Designing an antibody Fv against a Spirosoma lipoprotein

How does an antibody hold a loop that offers few polar side chains? This site on a Spirosoma lipoprotein centers on a stretch of glycine, cysteine, arginine, phenylalanine, alanine and proline, with strands and a bit of helix nearby. A binder has greasy surface to cover, backbone groups to satisfy and scattered charges to accommodate.

Target sequence: MKWLFFFLLLGSCRQEQAIPNQCGVNNPLTELPWLQKLASNKDLGVSIVQGTYQNQTVYAVYSCGRCFAGPYVSVYRCDGSSICSGLVVDKSSAGCTEIARNLSDKQTLLNE

Starting Fv: VH: EVQLQQSGPELVKPGASVKVSCKASGYTSDNSEIYWVKQNHGESLEWIAYIVIIKDETFYNQKFQGKATVTLDKSSSTAFMHLNSLTSEDSAVYYCARFDWNSAFWGQGTLVTVSA VL: QAVVTQESALTTSPGETVTLTCRSSTGAITEDDRVNWVQEKPDHLFSGLIGVTSNRFPGVPARFSGSLTGDKAVLTITGAQTEDEAIYFCALMIKYTPVFGGGTKLTVL

Modelled complex:
């Protein structure tokens, strides 16, 4: 008799799933409108890497690989605001190239 | 397709200033660069300045520091080059060029003639 | 100051393969110099041909190709045509500085 009550009580509990570490979305390329705009524009030729910076999910976007001064790198927060931008050739220790290179948990989302 | 339209020719006196415009038509993005180039009498090319739009940074040829100032009005997609204290050595054709992803576009040129 | 050197003039005939060269006073040209090739046709008509050594821009005929050979950059026109008669400039990005070559006048006879 006591073990039947135990099974009934366990059957009513639900655990809430942890929110994904991708800005509260499952697919950032389709669910973050600002990132979707970058990813869907074939004429931009971008590469997008998701990673972690200062315990926040961020996106390193590489572009202009064929530009005369480029390529460029920018790092964006989940809301699309910029942390940094610059020329990839700028190797300064506080520059955007160094920040993007040192992201943790990197995942390439788009490589065009 | 991006097309670059430059302002018309300028005939000015020594000591005057000119402002050359370069308007982009078509889609543009912040992932691009704008160059200003001087073509001299001997047809050689000399860079004046360039703007890296996404970095919001401008680079000048040291020879043209104090001579040229370049700006971009993003709302109208128009770049500007201001040349001051003109002399006969500034008489040339001036070009803008725009590099975006996998493309390079050049304006038609602006003739500047400095004549006493 | 870096100096970029090109042949001043070359003559070829329709159907021939011609090579234009680009050299830097700072040493061997590499991929990091981001070599661009630009064509100037009559009435100051400038068109980008090739960016970053070998990448042909959209709409540029396939007969144009770019490469690095030894210490120099090379523009090759395979099967030159009469409309290829133009001045060809190379440009390098050296330490944030664009450096243009003197240009090669190509005559196609």

Every structure and outcome here is a model's prediction of the interface, and none comes from an experiment. Numbering runs sequentially along each chain, not by an antibody scheme. Residues marked heavy or light are the binder's, and the rest are the target's. Each candidate is made from, and compared with, the best design so far, called the template.

1. Light Asn55, in CDR-L2, rests against Arg66. What does an acid do here, in N55E? Result: The mutation is predicted to be neutral, and the template stays. The glutamate forms a salt bridge with Arg66, but the cost of taking two charges out of water may cancel the gain.

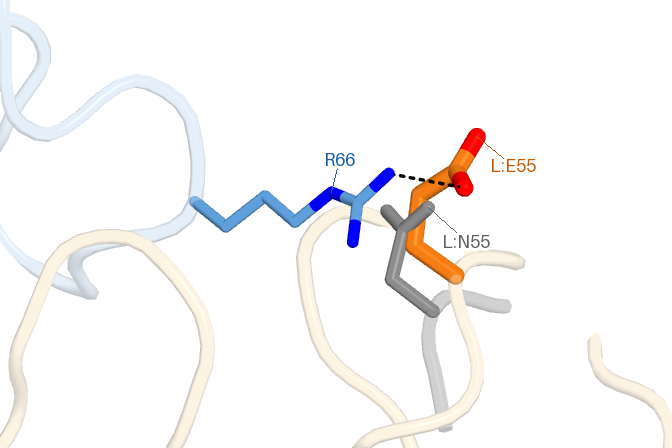
Light N55E beside Arg66, with the old side chain gray, the new one orange and target residues blue, as in all the close-ups. Throughout, dashed lines are the polar contacts of just the one model drawn; the text follows the consensus of the predictions, so the two can differ.

2. Light Pro98, in CDR-L3, packs against Phe68. How does P98V fare? Result: The modelled interface improves, and this candidate becomes the template. Valine touches the same ring, so the contacts alone do not explain the gain. A branched side chain or a freer backbone may fit better.

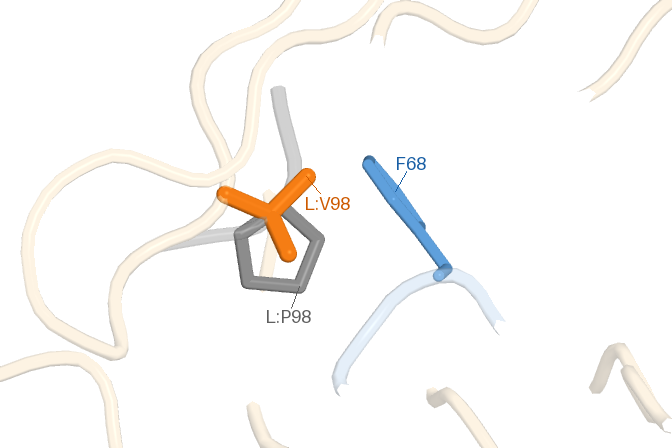
Light P98V beside Phe68.

3. Light Tyr96, also in CDR-L3, lies against Leu87, Val89 and Asp90 and hydrogen-bonds to the last. What follows from Y96E? Result: Predicted binding is far weaker. The glutamate keeps only Leu87, heavy Val52 and heavy Phe59 lose their contacts with that leucine, and light Asp32 ends up close to Asp90. Lost packing and negative charge near a target acid are both plausible causes.

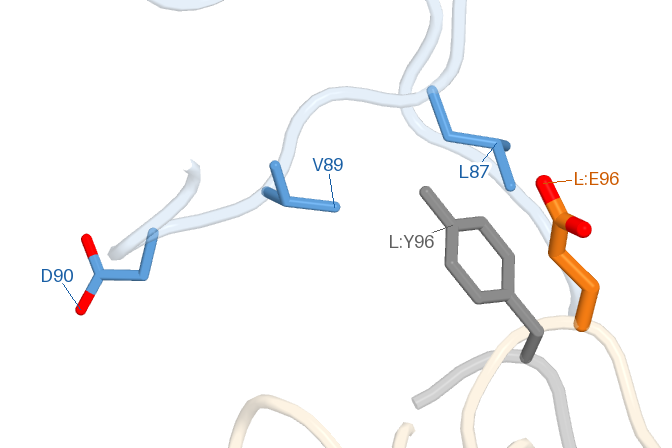
Light Y96E with Leu87, Val89 and Asp90.

4. Heavy Asn31 touches Leu44 and hydrogen-bonds to Ser63. Heavy Tyr35, heavy Phe99 and light Arg34 all meet Phe68; the tyrosine also bonds to the backbone of Ala69, and the arginine to that of Gly65, Cys67, Phe68 and Gly70. What happens with heavy N31L/Y35Q/F99L plus light R34S? Result: The modelled interface deteriorates sharply, and no reliable binding mode emerges. Serine is probably too short to replace arginine's bonds, but no mutation can be blamed individually.

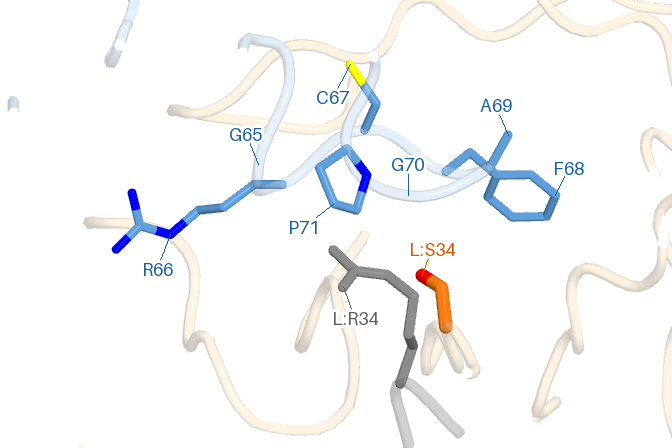
Light R34S against the target loop from Gly65 to Pro71.

5. Heavy Trp101, in CDR-H3, covers Asp43 and Leu44 and bonds to the Asp43 backbone. Heavy Asn31 meets Leu44 and Ser63, while heavy Phe99 and light Val98 meet Phe68. What of heavy N31V/F99A/W101P with light V98P? Result: The set is predicted to be neutral and is not kept. Heavy Val31 touches Leu44 and Cys64, heavy Pro101 lies on Cys64, Arg66 and Cys67, and light Pro98 still meets Phe68. Heavy Ala99 makes no lasting contact, and heavy Glu33 loses its bond to Gly70. Gains and losses may be cancelling.

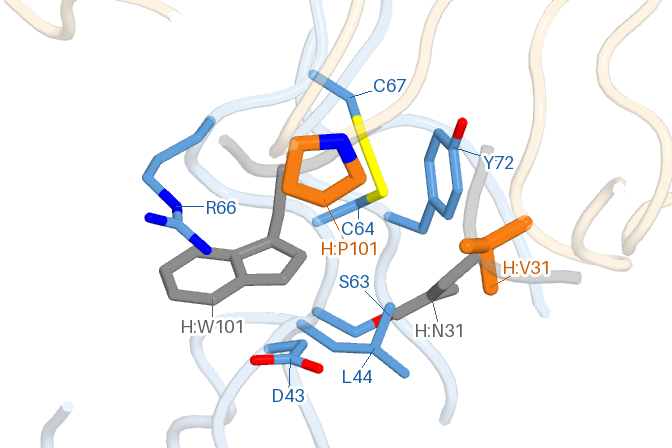
Heavy W101P/N31V with Asp43, Leu44, Ser63, Cys64, Arg66, Cys67 and Tyr72.

6. Heavy Tyr35, in CDR-H1, both packs against Phe68 and bonds to the Ala69 backbone. How does Y35I compare? Result: The mutation is predicted to be strongly deleterious. Isoleucine still touches Phe68 but cannot make the hydrogen bond. The binder shifts, gaining bonds to Asp43, Leu44 and Cys64 while losing contacts with Ser63, Tyr72 and Leu87. Tyrosine's shape and reach may help set the pose.

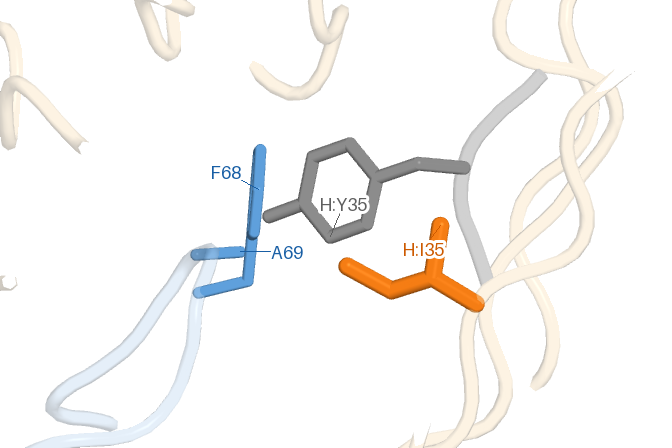
Heavy Y35I with Phe68 and Ala69.

7. Light Asn36, in CDR-L1, is a polar neighbor of Phe68. What does the hydrophobic leucine of N36L bring? Result: Predicted binding becomes much weaker, and the model cannot place the binder with confidence. The amide may support the surrounding structure, or leucine may be the wrong shape; there are no new contacts to settle it.

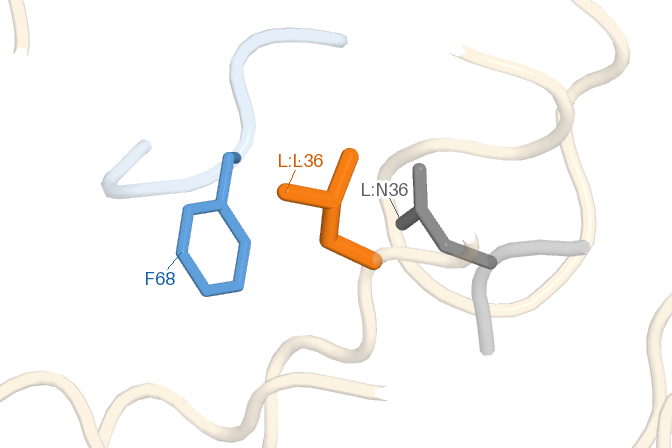
Light N36L beside Phe68.

8. Light Ala91, at the base of CDR-L3, also touches Phe68. What if A91F sets a second ring there? Result: The modelled interface deteriorates greatly, leaving no dependable pose. The added ring most likely takes up space that Phe68 needs.

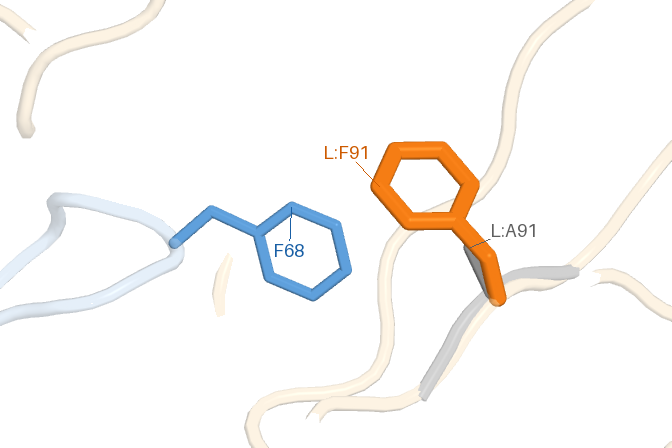
Light A91F, laid onto the template's pose, beside Phe68.

9. Heavy Phe59, in CDR-H2, lies against Leu87. Does the hydroxyl added by F59Y matter? Result: Predicted binding is essentially unchanged, and the template stays. Tyrosine keeps the Leu87 contact and gains no hydrogen bond to the target, suggesting that the ring does the work.

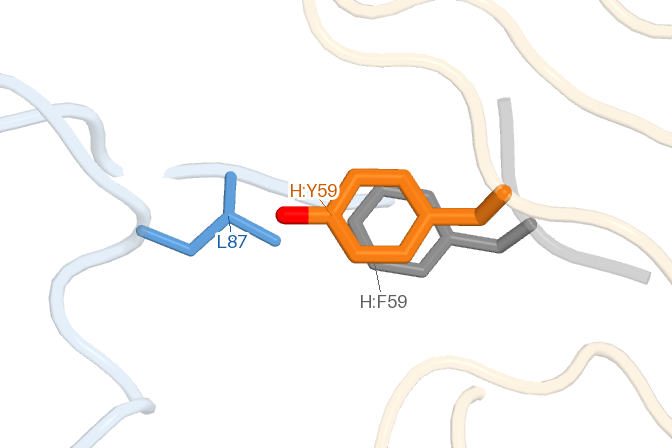
Heavy F59Y beside Leu87.

10. Heavy Asn31 and Trp101 cover the area around Leu44, light Arg34 bonds along the loop backbone, and light Tyr96 meets Leu87, Val89 and Asp90. What comes of heavy N31V/W101P with light R34K/Y96G? Result: The combination is predicted to be beneficial and becomes the template. Heavy Val31 packs against Asp43, Leu44 and Cys64, and heavy Pro101 against Cys67. Light Lys34 retains the Phe68 contact and backbone bonds to Gly65 and Gly70. Light Gly96 bonds backbone to backbone with Val89, while light Met93 and Lys95 reach Val89 and Lys91 respectively. Glycine may let CDR-L3 approach more closely, though the credit belongs to the whole set. Evidently the tyrosine can be spared here, which points to charge as part of the trouble with Y96E.

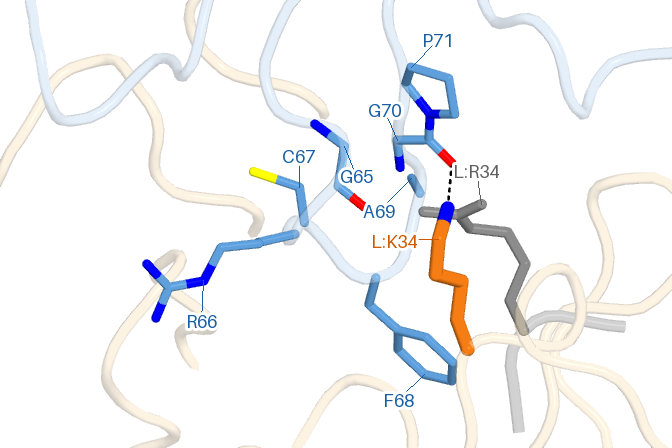
Light R34K against the target loop from Gly65 to Pro71.

11. Heavy Glu33 hydrogen-bonds to Tyr72 and the backbone of Phe68 and Ala69. Heavy Tyr35 touches Phe68, heavy Glu57 grazes Ser85 and Gly86, and light Gly96 pairs with Val89. How does heavy E33L/Y35V/E57T with light G96E perform? Result: Predicted binding is far weaker, with no convincing placement of the binder. Leucine cannot make the glutamate's side-chain bonds, and the mutations at heavy 35 and light 96 echo earlier setbacks, so several causes are possible.

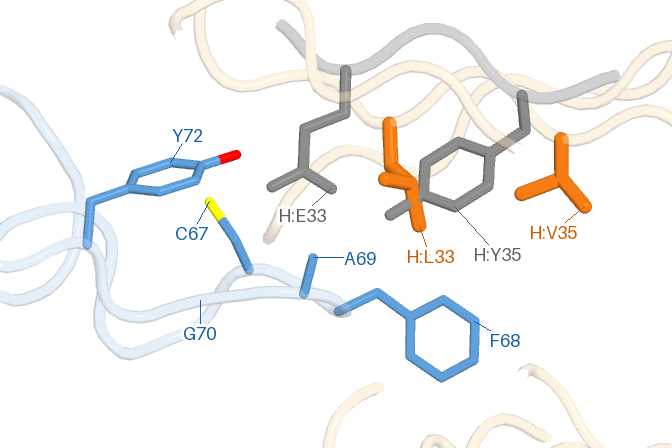
Heavy E33L/Y35V with Cys67, Phe68, Ala69, Gly70 and Tyr72.

12. Heavy Glu57, in CDR-H2, only brushes Ser85 and Gly86. What does E57L do on its own? Result: The modelled interface improves, and the mutation joins the template. Leucine settles onto both residues. Heavy Lys55 trades bonds to Val73 and Ser85 for one to Tyr76, light Lys34 gains a bond to the Cys67 backbone, and heavy Val52 leaves Leu87. A strand surface with so little side chain probably suits a nonpolar cover better than an unpaired charge.

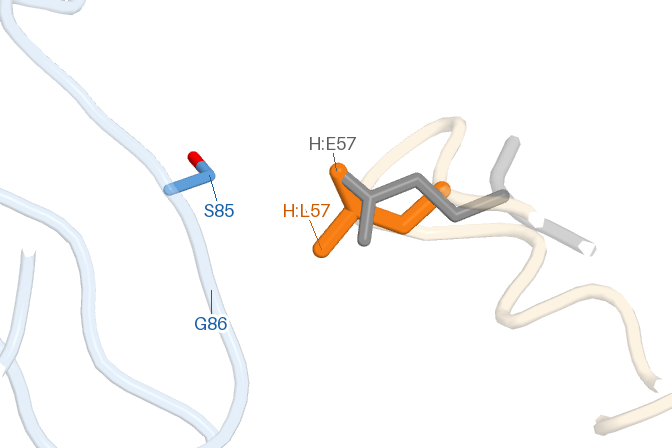
Heavy E57L over Ser85 and Gly86.

13. Light Met93, in CDR-L3, packs against Phe68 and Ala69. What is the effect of M93Y? Result: It is predicted to be severely deleterious, and the model finds no pose it can trust. Methionine can probably bend around the loop in a way that a broad, rigid ring cannot.

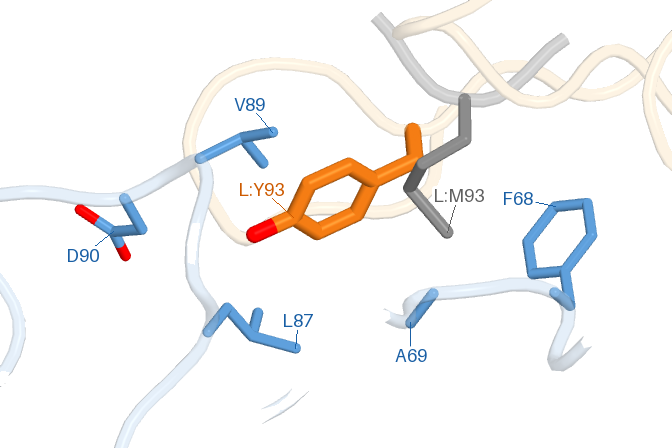
Light M93Y with Phe68, Ala69, Leu87, Val89 and Asp90.

14. Heavy Tyr50 spans Ala69 and Leu87. Heavy Tyr27 and Asp30 have no consistent target contact, and light Lys95 just skims Val89. What about heavy Y27R/D30G/Y50K with light K95S? Result: The modelled interface deteriorates heavily, and the pose becomes uncertain. A charge placed between two nonpolar residues makes Y50K the natural suspect, but the other mutations could disturb the binder's own loops.

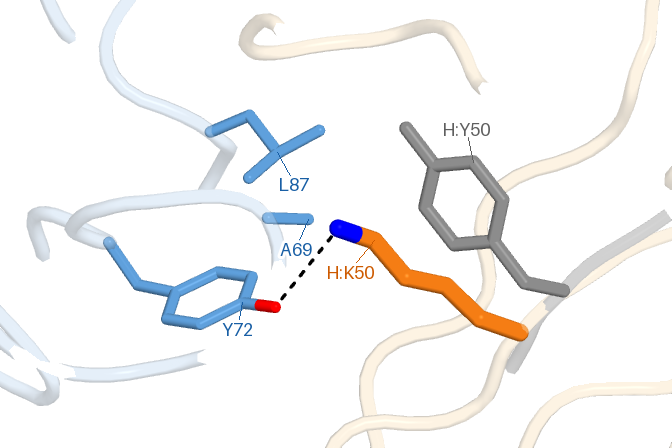
Heavy Y50K with Ala69, Tyr72 and Leu87.

15. Light Leu92 has only a glancing contact with Phe68. Does shortening it, in L92V, make a difference? Result: Predicted binding stays about level, and the template stands. Valine is just as marginal a contact. Light Asn36 and Ala91 come against Phe68 while light Lys34 loses its bonds to Gly65 and Cys67, perhaps an even trade.

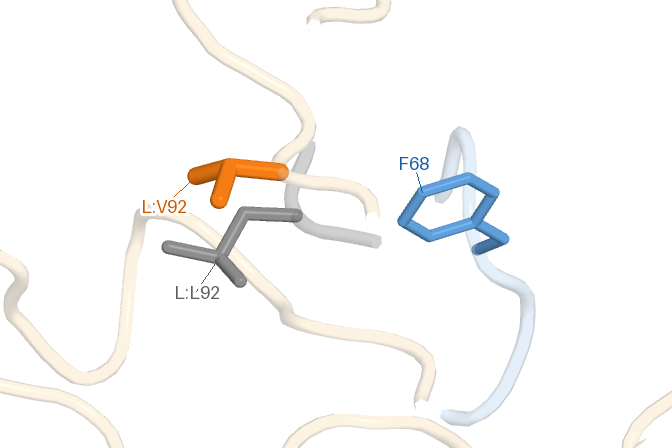
Light L92V near Phe68.

16. In the current template, heavy Tyr35 packs against Phe68 without bonding to Ala69. How does Y35I behave in this setting? Result: Predicted binding is weaker, though the drop is smaller than before. Isoleucine has no stable target contact, and heavy Phe99 also loses Phe68, while heavy Glu33 and light Asn36 now touch it. With no hydrogen bond to the target at stake, the tyrosine ring itself seems to matter.

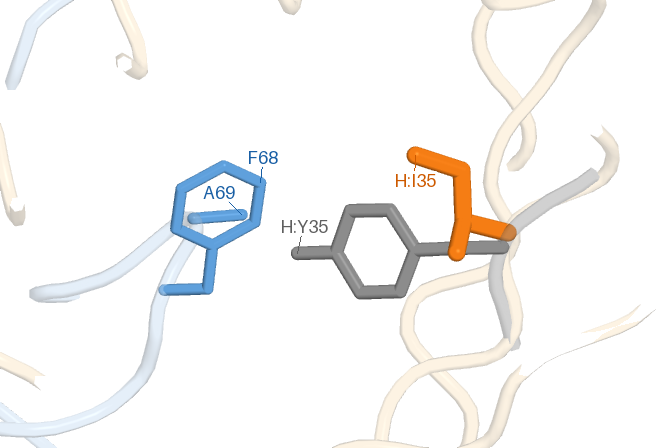
Heavy Y35I with Phe68 and Ala69.

17. Heavy Pro101 lies on Cys64, Arg66 and Cys67. Where does P101L lead? Result: The mutation is predicted to be neutral, so proline stays. Leucine touches Asp43 and Cys64 instead, apparently exchanging one patch for another of similar worth.

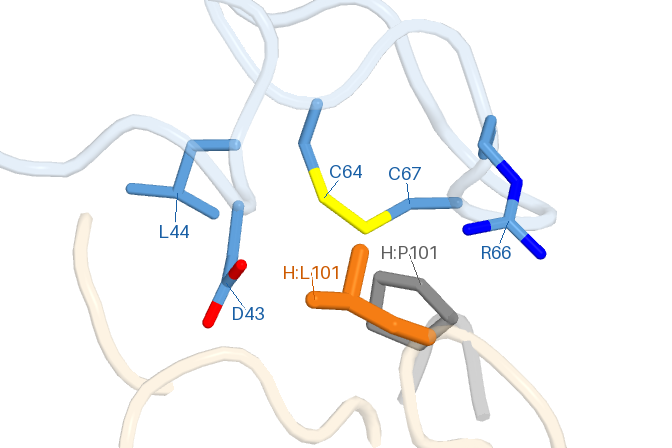
Heavy P101L with Asp43, Leu44, Cys64, Arg66 and Cys67.

The best design is candidate 12, which carries heavy N31V/E57L/W101P and light R34K/Y96G/P98V. Its interface is modelled with confidence, and its predicted binding is far stronger than that of the starting Fv.

Final Fv: VH: EVQLQQSGPELVKPGASVKVSCKASGYTSDVSEIYWVKQNHGESLEWIAYIVIIKDLTFYNQKFQGKATVTLDKSSSTAFMHLNSLTSEDSAVYYCARFDPNSAFWGQGTLVTVSA VL: QAVVTQESALTTSPGETVTLTCRSSTGAITEDDKVNWVQEKPDHLFSGLIGVTSNRFPGVPARFSGSLTGDKAVLTITGAQTEDEAIYFCALMIKGTVVFGGGTKLTVL

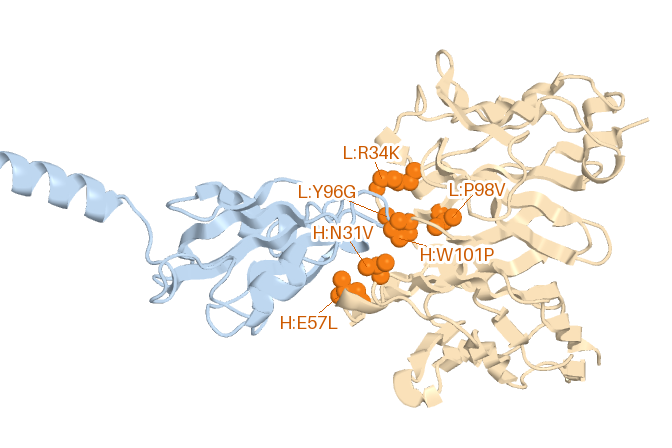
The final complex, with the target pale blue, the binder pale orange and side chains that differ from the start as orange spheres.

What, then, does this target want? The predictions favor a close-fitting enclosure for Phe68: tyrosine at heavy 35, flexible methionine at light 93 and valine at light 98, with alanine at light 91 and asparagine at light 36 left in place. Heavy Phe99 also contributes a contact, though a neutral combination did without it. For the loop backbone, the favored designs supply hydrogen-bonding partners: lysine or arginine at light 34, and glutamate at heavy 33, which also bonds to Tyr72.

Around that center, the predictions favor mostly nonpolar cover: leucine at heavy 57 over Ser85 and Gly86, tyrosine at heavy 50 across Ala69 and Leu87, and either phenylalanine or tyrosine at heavy 59. Valine at heavy 31 and glycine at light 96 are supported only as part of a set, and heavy 101 accepts proline or leucine. A salt bridge from light 55 to Arg66 brings no predicted gain. The mutations to avoid are those that crowd Phe68 with new rings, remove the ring of heavy Tyr35, or put an acid at light 96 near Asp90; stripping away the loop's hydrogen-bonding partners also looks risky.